# Editing a nanobody against an SDR family oxidoreductase

An isoleucine in a β-strand of the target lies at the centre of this site, with the nanobody's CDR3 loop running alongside it and helices flanking both. The target is an SDR family NAD(P)-dependent oxidoreductase, possibly only one domain of it. All structures and binding outcomes here are computed, and none has been measured.

Target sequence: MTFPVLEGKVAIVTGAPMGMGESTAKLFAEAKAKVVIADFNEEKGCQVAEEIKAAGGEATFVKVDISNSEQVQEMVTFTVETYGKRVATQNMSTVT

Starting nanobody: QVQLQESGGGSVQAGGSLTLSCAASGYIDDDAVTGWFRQAPGKENEGVAAITRSDGRTTYADSVKGRFTISRDNAKDTVYLRMNSLKPEDTAIYYCASLEFYYDRGIALLYWGQGTQVTVSS

The two are predicted to dock like this:
């Protein structure tokens, strides 16, 4: 199944460390999305991000409690502010 | 923020039919794309079918075309997957997922349900 073209977009994928999110994050990275892996499990989330980068994709990890809607909204707002300002050199690995 | 709840899974013999439901609650974007993924033991997940909320356009994996039908009922905020002519290789956990768009559509956020098991025996 081919997803719509995500090139140039930031795709925030939750649940990546659980296999479903991992496979989906890799699919989105193959579609040329910048993938943000959002999960509470830092060790596994970082591992998935590194695997995507090793395969030539763009990915970063953000630790978030995905059951906490305020934390999810803060992560989305931060991501939009970072990309919406068109700061080409800003590193997505910065976490607030 | 959206929450998704799947139902309708179960066991059926090859050639049989099942219908899965995915009920959404919370804020649902008018342009959301809702669909089904499945994970069989020892295999990578695969997208099965998807439907747009706004105009009802559908997409199917080649492996299910002609057998599965995705539909929506926006009044109930529910998406259905009717599965006909089921085969043992359709055995998997089926997850509902919704792709929600934010902030000028520059960001896509994928939400997942908990999954429902479908088992097809010969």
């Amino acid at each position: 199944m081919t997803f719509p073209v995500l090139e140039g977009k930031v795709a925030i994928v939750t649940g990546a460390p659980m296999g479903m999110g991992e496979s989906t994050a890799k699919l989105f990275a193959e579609a040329k999305a910048k993938v943000v892996i959002a999960d509470f499990n830092e060790e596994k989330g970082c591992q998935v991000a590194e695997e995507i980068k090793a395969a030539g994709g763009e990915a970063t990890f953000v630790k978030v409690d995905i059951s906490n809607s305020e934390q999810v909204q803060e992560m989305v707002t931060f991501t939009v502010e970072t990309y919406g300002k068109r700061v080409a050199t800003q590193n997505m690995s910065t976490v607030t | 923020q959206v929450q998704l709840q799947e139902s309708g899974g179960g066991s059926v013999q090859a050639g049989g039919s099942l219908t899965l439901s995915c009920a959404a609650s919370g804020y649902i974007d008018d342009d959301a794309v809702t669909g089904w993924f499945r994970q069989a033991p020892g295999k990578e997940n695969e997208g099965v079918a998807a439907i747009t909320r706004s105009d009802g356009r559908t997409t199917y994996a080649d492996s299910v075309k002609g057998r599965f039908t995705i539909s929506r009922d926006n009044a109930k905020d529910t998406v259905y997957l009717r599965m006909n002519s089921l085969k043992p290789e359709d055995t998997a956990i089926y997850y509902c997922a919704s792709l929600e768009f934010y902030y000028d559509r520059g960001i896509a956020l994928l939400y997942w349900g908990q999954g429902t098991q479908v088992t097809v025996s010969s």

Numbering runs sequentially along each chain and follows no antibody scheme. In the starting model, binder G106, A108 and L110 form backbone hydrogen bonds with target V10 and I12, the central isoleucine, while framework residues F37, Y95 and W112 gather around target M20. Each mutant is built from and compared with the current lead, initially this design.

## 1. R105V + A108G + L109Y

There is reason to expect that these CDR3 edits make binding stronger. R105 only grazes target K9, a like charge, whereas valine rests against target V87. G108 preserves the backbone bonds to target V10 and I12, and the larger Y109 reaches beyond target I12 to T14 and M75.

The pose also shifts. Binder D31 gains a salt bridge to target K9 and binder F37 meets target T24 and L27, while binder Q39 leaves target M20 and binder N45 loses its bond to target T24. Broader nonpolar contact may explain the gain, but no single edit can be credited. This mutant becomes the current lead.

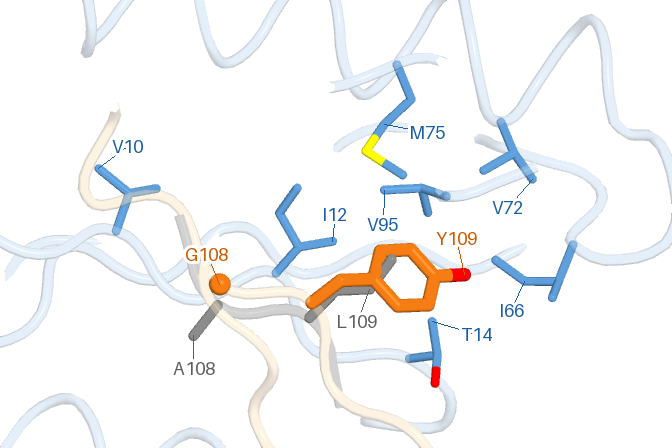
L109Y and A108G near target V10, I12, T14 and M75, with old side chains gray, new ones orange and target residues blue. Only one of the repeated predictions is pictured each time, with dashes for its possible hydrogen bonds; the description keeps to bonds found in a majority of the models.

## 2. L99T + F101V

Carrying these edits, the binder is predicted to interact far more weakly than the current lead. In the lead's CDR3, L99 fills a nonpolar patch of target L6, A11 and F28, and F101 lies against target K9. Both replacements are smaller, and threonine adds polarity, so lost packing is a plausible cause. The mutant yields no reliable pose to check this against.

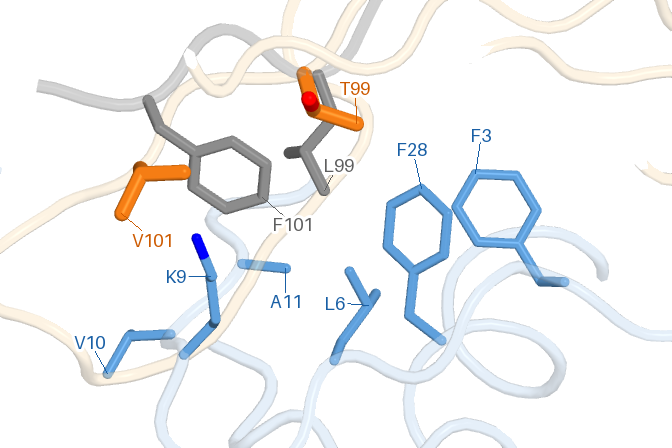
L99T and F101V laid onto the earlier design's pose, near target L6, K9, A11 and F28.

## 3. T59Y + Y111D

Predicted affinity following these edits turns out lower. T59, in CDR2, touches target M1 and P4 and hydrogen-bonds to the backbone of target T2. Tyrosine trades all this for contact with target F3, perhaps because its hydroxyl sits too far out to make the same bond. Position 111 in CDR3 has no lasting target contact in either form, although its neighbours Y109 and L110 lose target M75 and V13, respectively.

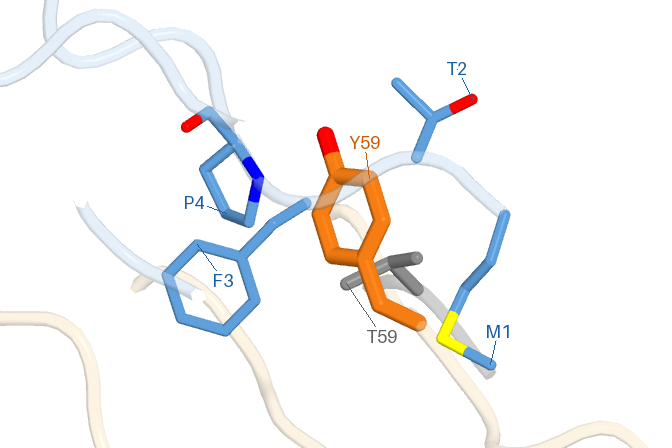
T59Y beside target M1, T2, F3 and P4.

## 4. Y102L + I107V + Y109I

In this model, the edits appear to leave the binder no better or worse at binding. Each shrinks a CDR3 side chain. L102 gives up target M92 and V95 and merely brushes V76; V107 keeps target V10, I12 and T79 but loses V80; I109 retains only target I12. The thinner contacts do not explain the even result, and opposing effects may cancel. The current lead stays.

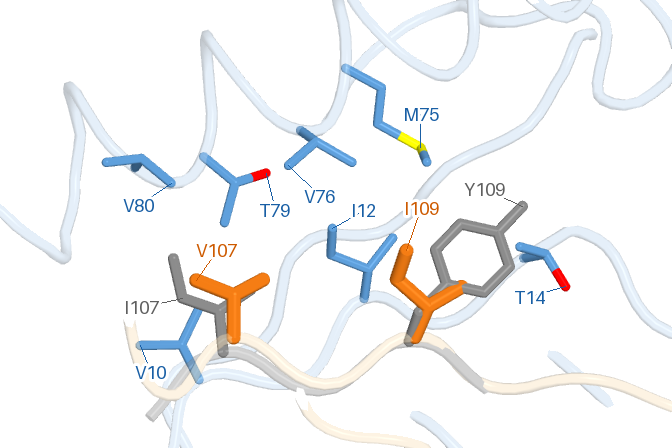
I107V and Y109I among target V10, I12, T14, M75, T79 and V80.

## 5. L99F + G108N

There is reason to expect that this pair makes binding much weaker. Phenylalanine puts a rigid ring where leucine fits against target L6, A11 and F28. Asparagine adds a polar side chain where the binder's backbone pairs with target V10 and I12. Either could crowd the interface, but without a trustworthy pose the cause remains uncertain.

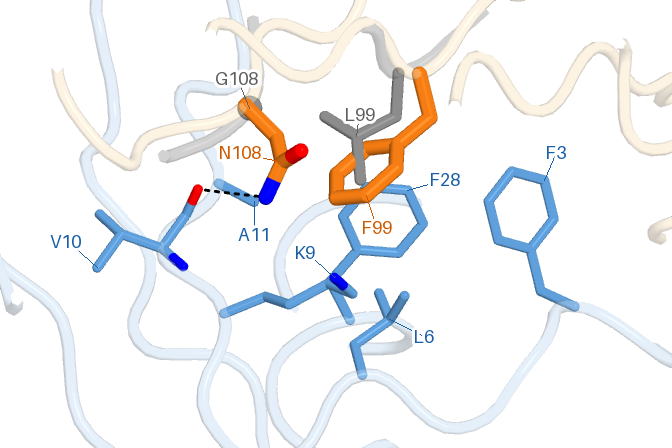
G108N and L99F near target L6, V10, A11 and F28.

## 6. G106D

Carrying G106D, the binder forms a modelled interaction that roughly matches the current lead's. Aspartate keeps the backbone bond to target V10, leans on target K9 and forms a salt bridge with it. Binder D31 meanwhile loses its own bridge to that lysine. One ion pair seems simply to replace another, and the edit is not retained.

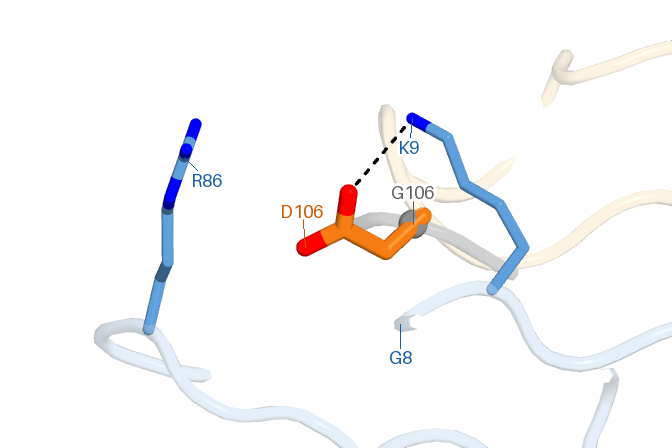
G106D beside target G8, K9 and R86.

## 7. V33I

Computed affinity following V33I turns out essentially unchanged. This CDR1 position touches target F3 and P4 with either side chain, so the extra methylene finds no new partner. The bridge from binder D31 to target K9 again disappears without an evident penalty, suggesting that it contributes little. The current lead keeps its valine.

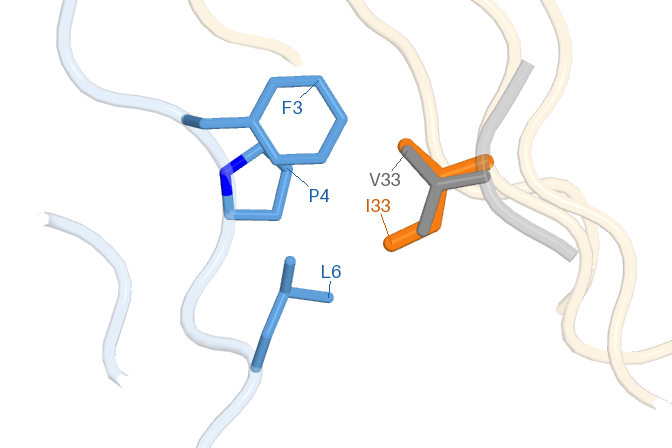
V33I against target F3, P4 and L6.

## 8. I107V

In this model, I107V appears to leave the binder better at binding. Valine retains all of isoleucine's partners: target V10, I12, T79 and V80. Nearby, binder V105 gains target V80, while binder Y109 loses target M75. The shorter side chain may let the loop settle more comfortably between strand and helix, though the contacts alone do not establish this. The result also suggests that the other edits in mutant 4 together offset a benefit. This mutant becomes the current lead.

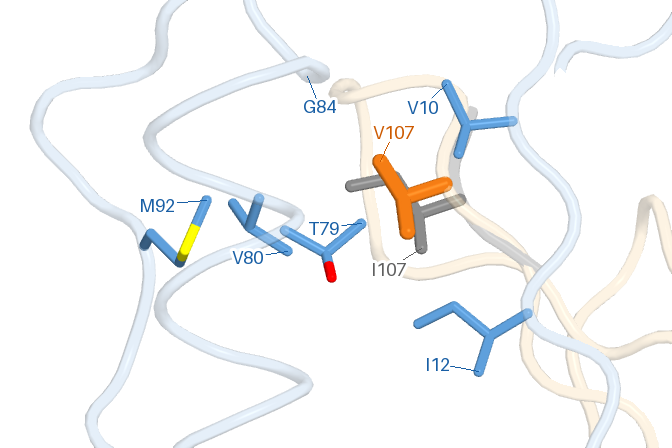
I107V surrounded by target V10, I12, T79 and V80.

## 9. V105P + G106P + Y109I

There is reason to expect that these edits weaken binding. P105 leaves target V80 and only skims G84. P106 loses the backbone bond to target V10, consistent with proline having no amide hydrogen to donate. I109 scarcely reaches target I12 and V76, where tyrosine covers both along with T14 and V72. Binder Y103 picks up target V76 and V80, apparently too little to compensate.

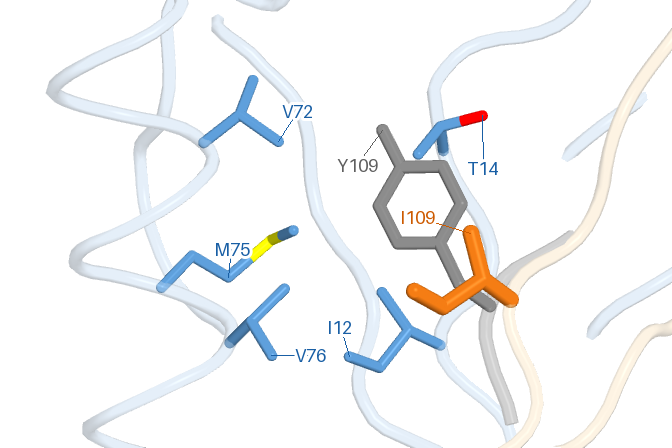
Y109I facing target I12, T14, V72 and V76.

## 10. S54Y + V107A + Y109W

Carrying these edits, the binder is predicted to hold the target far less tightly than the current lead does. Position 54, in CDR2, makes no consistent contact before or after. A107 still touches target V10 and I12 but falls short of T79 and V80. W109 keeps target I12 and T14 while exchanging V72 and V76 for M75. Both CDR3 edits thus give up contacts with the target helix, a possible cause of the decline.

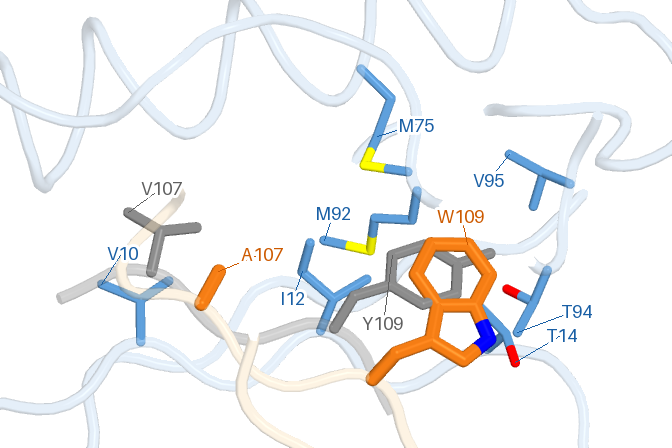
Y109W and V107A near target V10, I12, T14 and M75.

## 11. L99W + Y109F + L110F

Predicted affinity following these edits turns out much lower. No dependable pose emerges, so only the old contacts can guide us. L99 and L110 both press on target F28, and L110 also fits against target V13 and T24. Aromatic replacements may overfill this shared space. The removal of Y109's hydroxyl cannot be assessed separately.

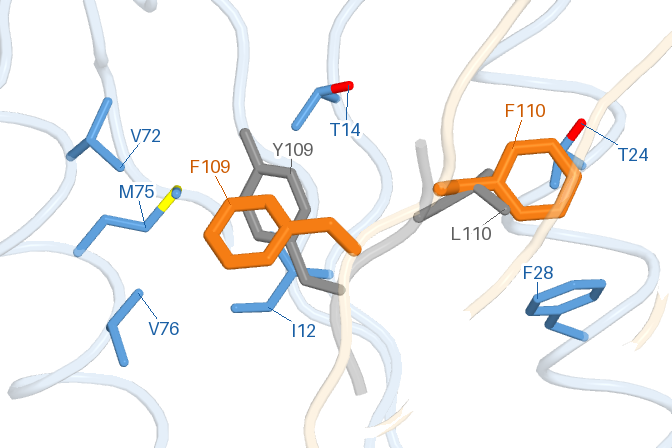
Y109F and L110F near target I12, T14, T24, F28 and V72.

## 12. V33I + V105S

In this model, the pair appears to leave the binder better at binding. I33 touches target F3 and P4, just as valine does. S105 keeps contact with target V80 and adds a backbone-to-backbone hydrogen bond with target K85, while binder Y102 gains target V95.

Since V33I alone is neutral in an earlier lead, serine is the likelier contributor, although it is not tested alone. Its small, unbranched side chain may let the two backbones align. Both edits enter the current lead.

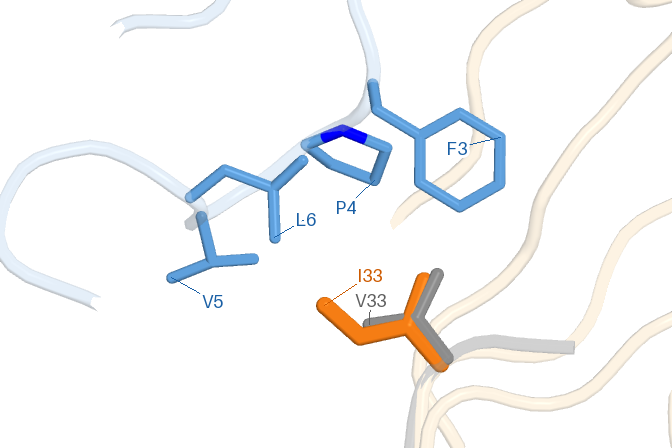
V33I beside target F3, P4, V5 and L6.

## 13. G108N + L110G

There is reason to expect that these edits make binding far weaker. Both positions hydrogen-bond to the target strand in the current lead. Glycine at 110 removes the side chain that meets target V13, T24 and F28 and makes the backbone more flexible, while asparagine adds bulk at 108. The model cannot place this mutant with confidence, so these explanations are tentative.

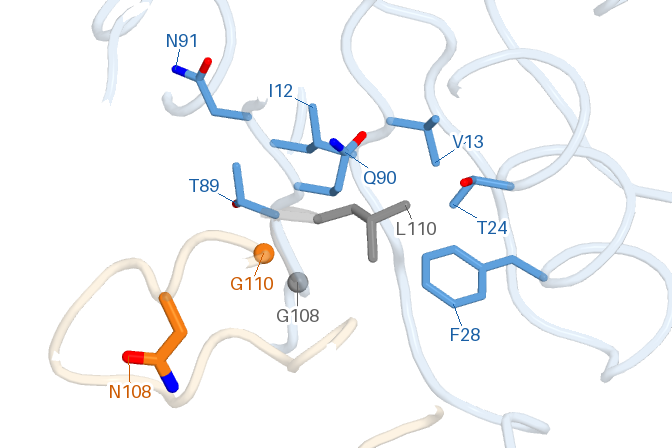
L110G and G108N near target I12, V13, T24 and F28.

## 14. G108N + Y109F + Y111T

Carrying these edits, the binder forms a modelled interaction much weaker than the current lead's. N108 keeps the backbone bonds to target V10 and I12 and adds both packing and a hydrogen bond at V10. F109 swaps target V72 for M75, and position 111 still has no stable partner.

Farther away, binder I33 and A50 lose target P4, and binder F37 loses target L27. Accommodating the edits may disturb the wider fit. Every mutant with G108N fares poorly, but each carries other edits too.

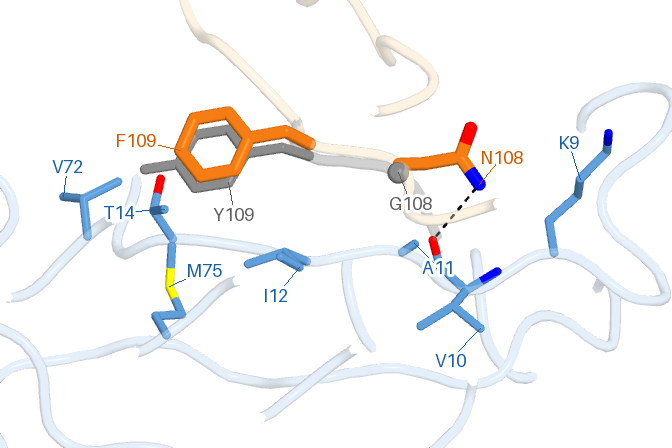
Y109F and G108N along target V10, A11, I12, T14, V72 and M75.

## 15. S105T

Computed affinity following S105T turns out lower. Threonine loses both the contact with target V80 and the backbone bond to target K85, which it now only brushes; binder Y109 regains target M75. Threonine keeps the hydroxyl but branches at the β-carbon, like the earlier valine, which also lacks that bond. Shape therefore seems to matter more here than polarity.

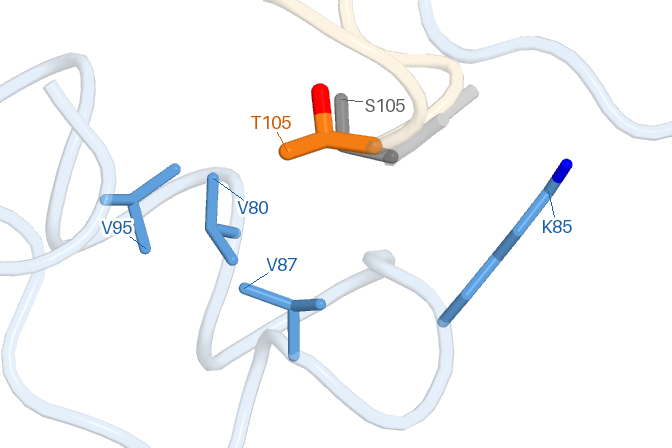
S105T near target V80, K85 and V87.

## 16. Y103S + S105Y + Y109F

In this model, these edits appear to leave the binder far worse at binding. S103 loses the tyrosine's contact with target N91. Y105 touches target V80 but lacks the bond to K85. F109 keeps target I12 while trading T14 and V72 for M75 and V76. Binder F37, A50 and Y102 also shed contacts, so the damage seems widespread and cannot be assigned to one edit.

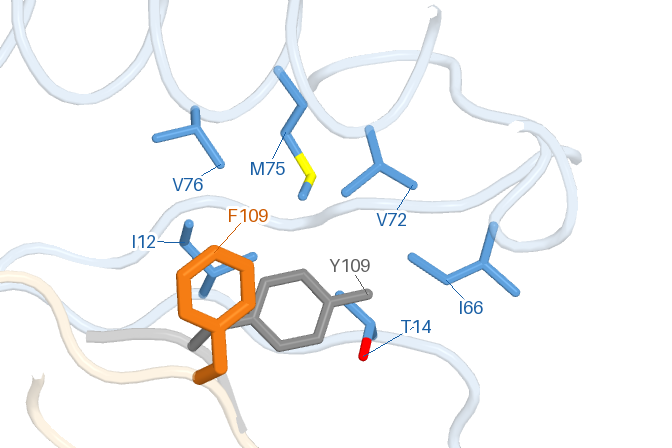
Y109F among target I12, T14, V72, M75 and V76.

## 17. S105V + G106D

There is reason to expect that this pair makes binding neither stronger nor weaker. V105 keeps target V80 but loses the backbone bond to K85. D106 holds on to target V10, lies against K9 and K85, and bonds to the K85 backbone through both its own backbone and its side chain. Binder D104 gains a backbone bond to target V87, while binder Y102 loses target V95 and binder V107 loses target T79. Gains and losses appear to balance, and the current lead stays.

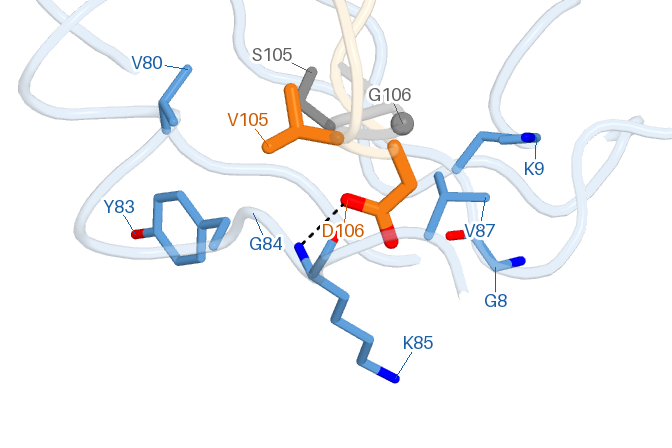
G106D and S105V near target K9, V80, G84, K85 and V87.

## The resulting design

The best design is mutant 12, which differs from the start by V33I + R105S + I107V + A108G + L109Y. It is predicted to bind far better than the starting nanobody, with moderate confidence in the modelled interface.

Final nanobody: QVQLQESGGGSVQAGGSLTLSCAASGYIDDDAITGWFRQAPGKENEGVAAITRSDGRTTYADSVKGRFTISRDNAKDTVYLRMNSLKPEDTAIYYCASLEFYYDSGVGYLYWGQGTQVTVSS

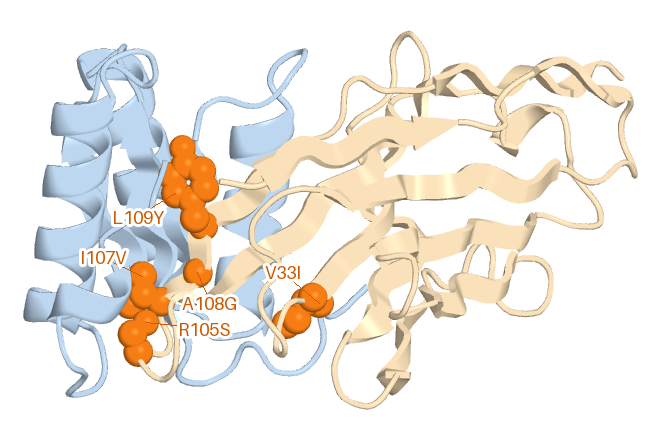
The whole final complex, with the target pale blue, the binder pale orange and side chains that differ from the start shown as orange spheres.

## What this target wants from a binder

The predictions favor a CDR3 that pairs with the target strand at V10 and I12 through the backbone of binder positions 106, 108 and 110. Glycine suits 108, and 106 accepts glycine or aspartate. Valine at 107 is preferred to isoleucine between that strand and target T79 and V80. Serine at 105 accompanies a backbone bond to target K85, and tyrosine at 109 spans target I12, T14 and V72.

The favored designs also keep leucines at 99 and 110 against target F28, and framework aromatics F37, Y95 and W112 around target M20, although those aromatics are never varied. At the target's N-terminus, binder T59 supplies a hydrogen bond, and either valine or isoleucine serves at 33.

The predictions disfavor threonine at 105 and find no net gain from a new salt bridge to target K9. With less certainty, because these edits occur only in combinations, they argue against proline at 105 and 106, alanine at 107, asparagine at 108, tyrosine at 59, replacing Y109, and making either leucine larger or smaller.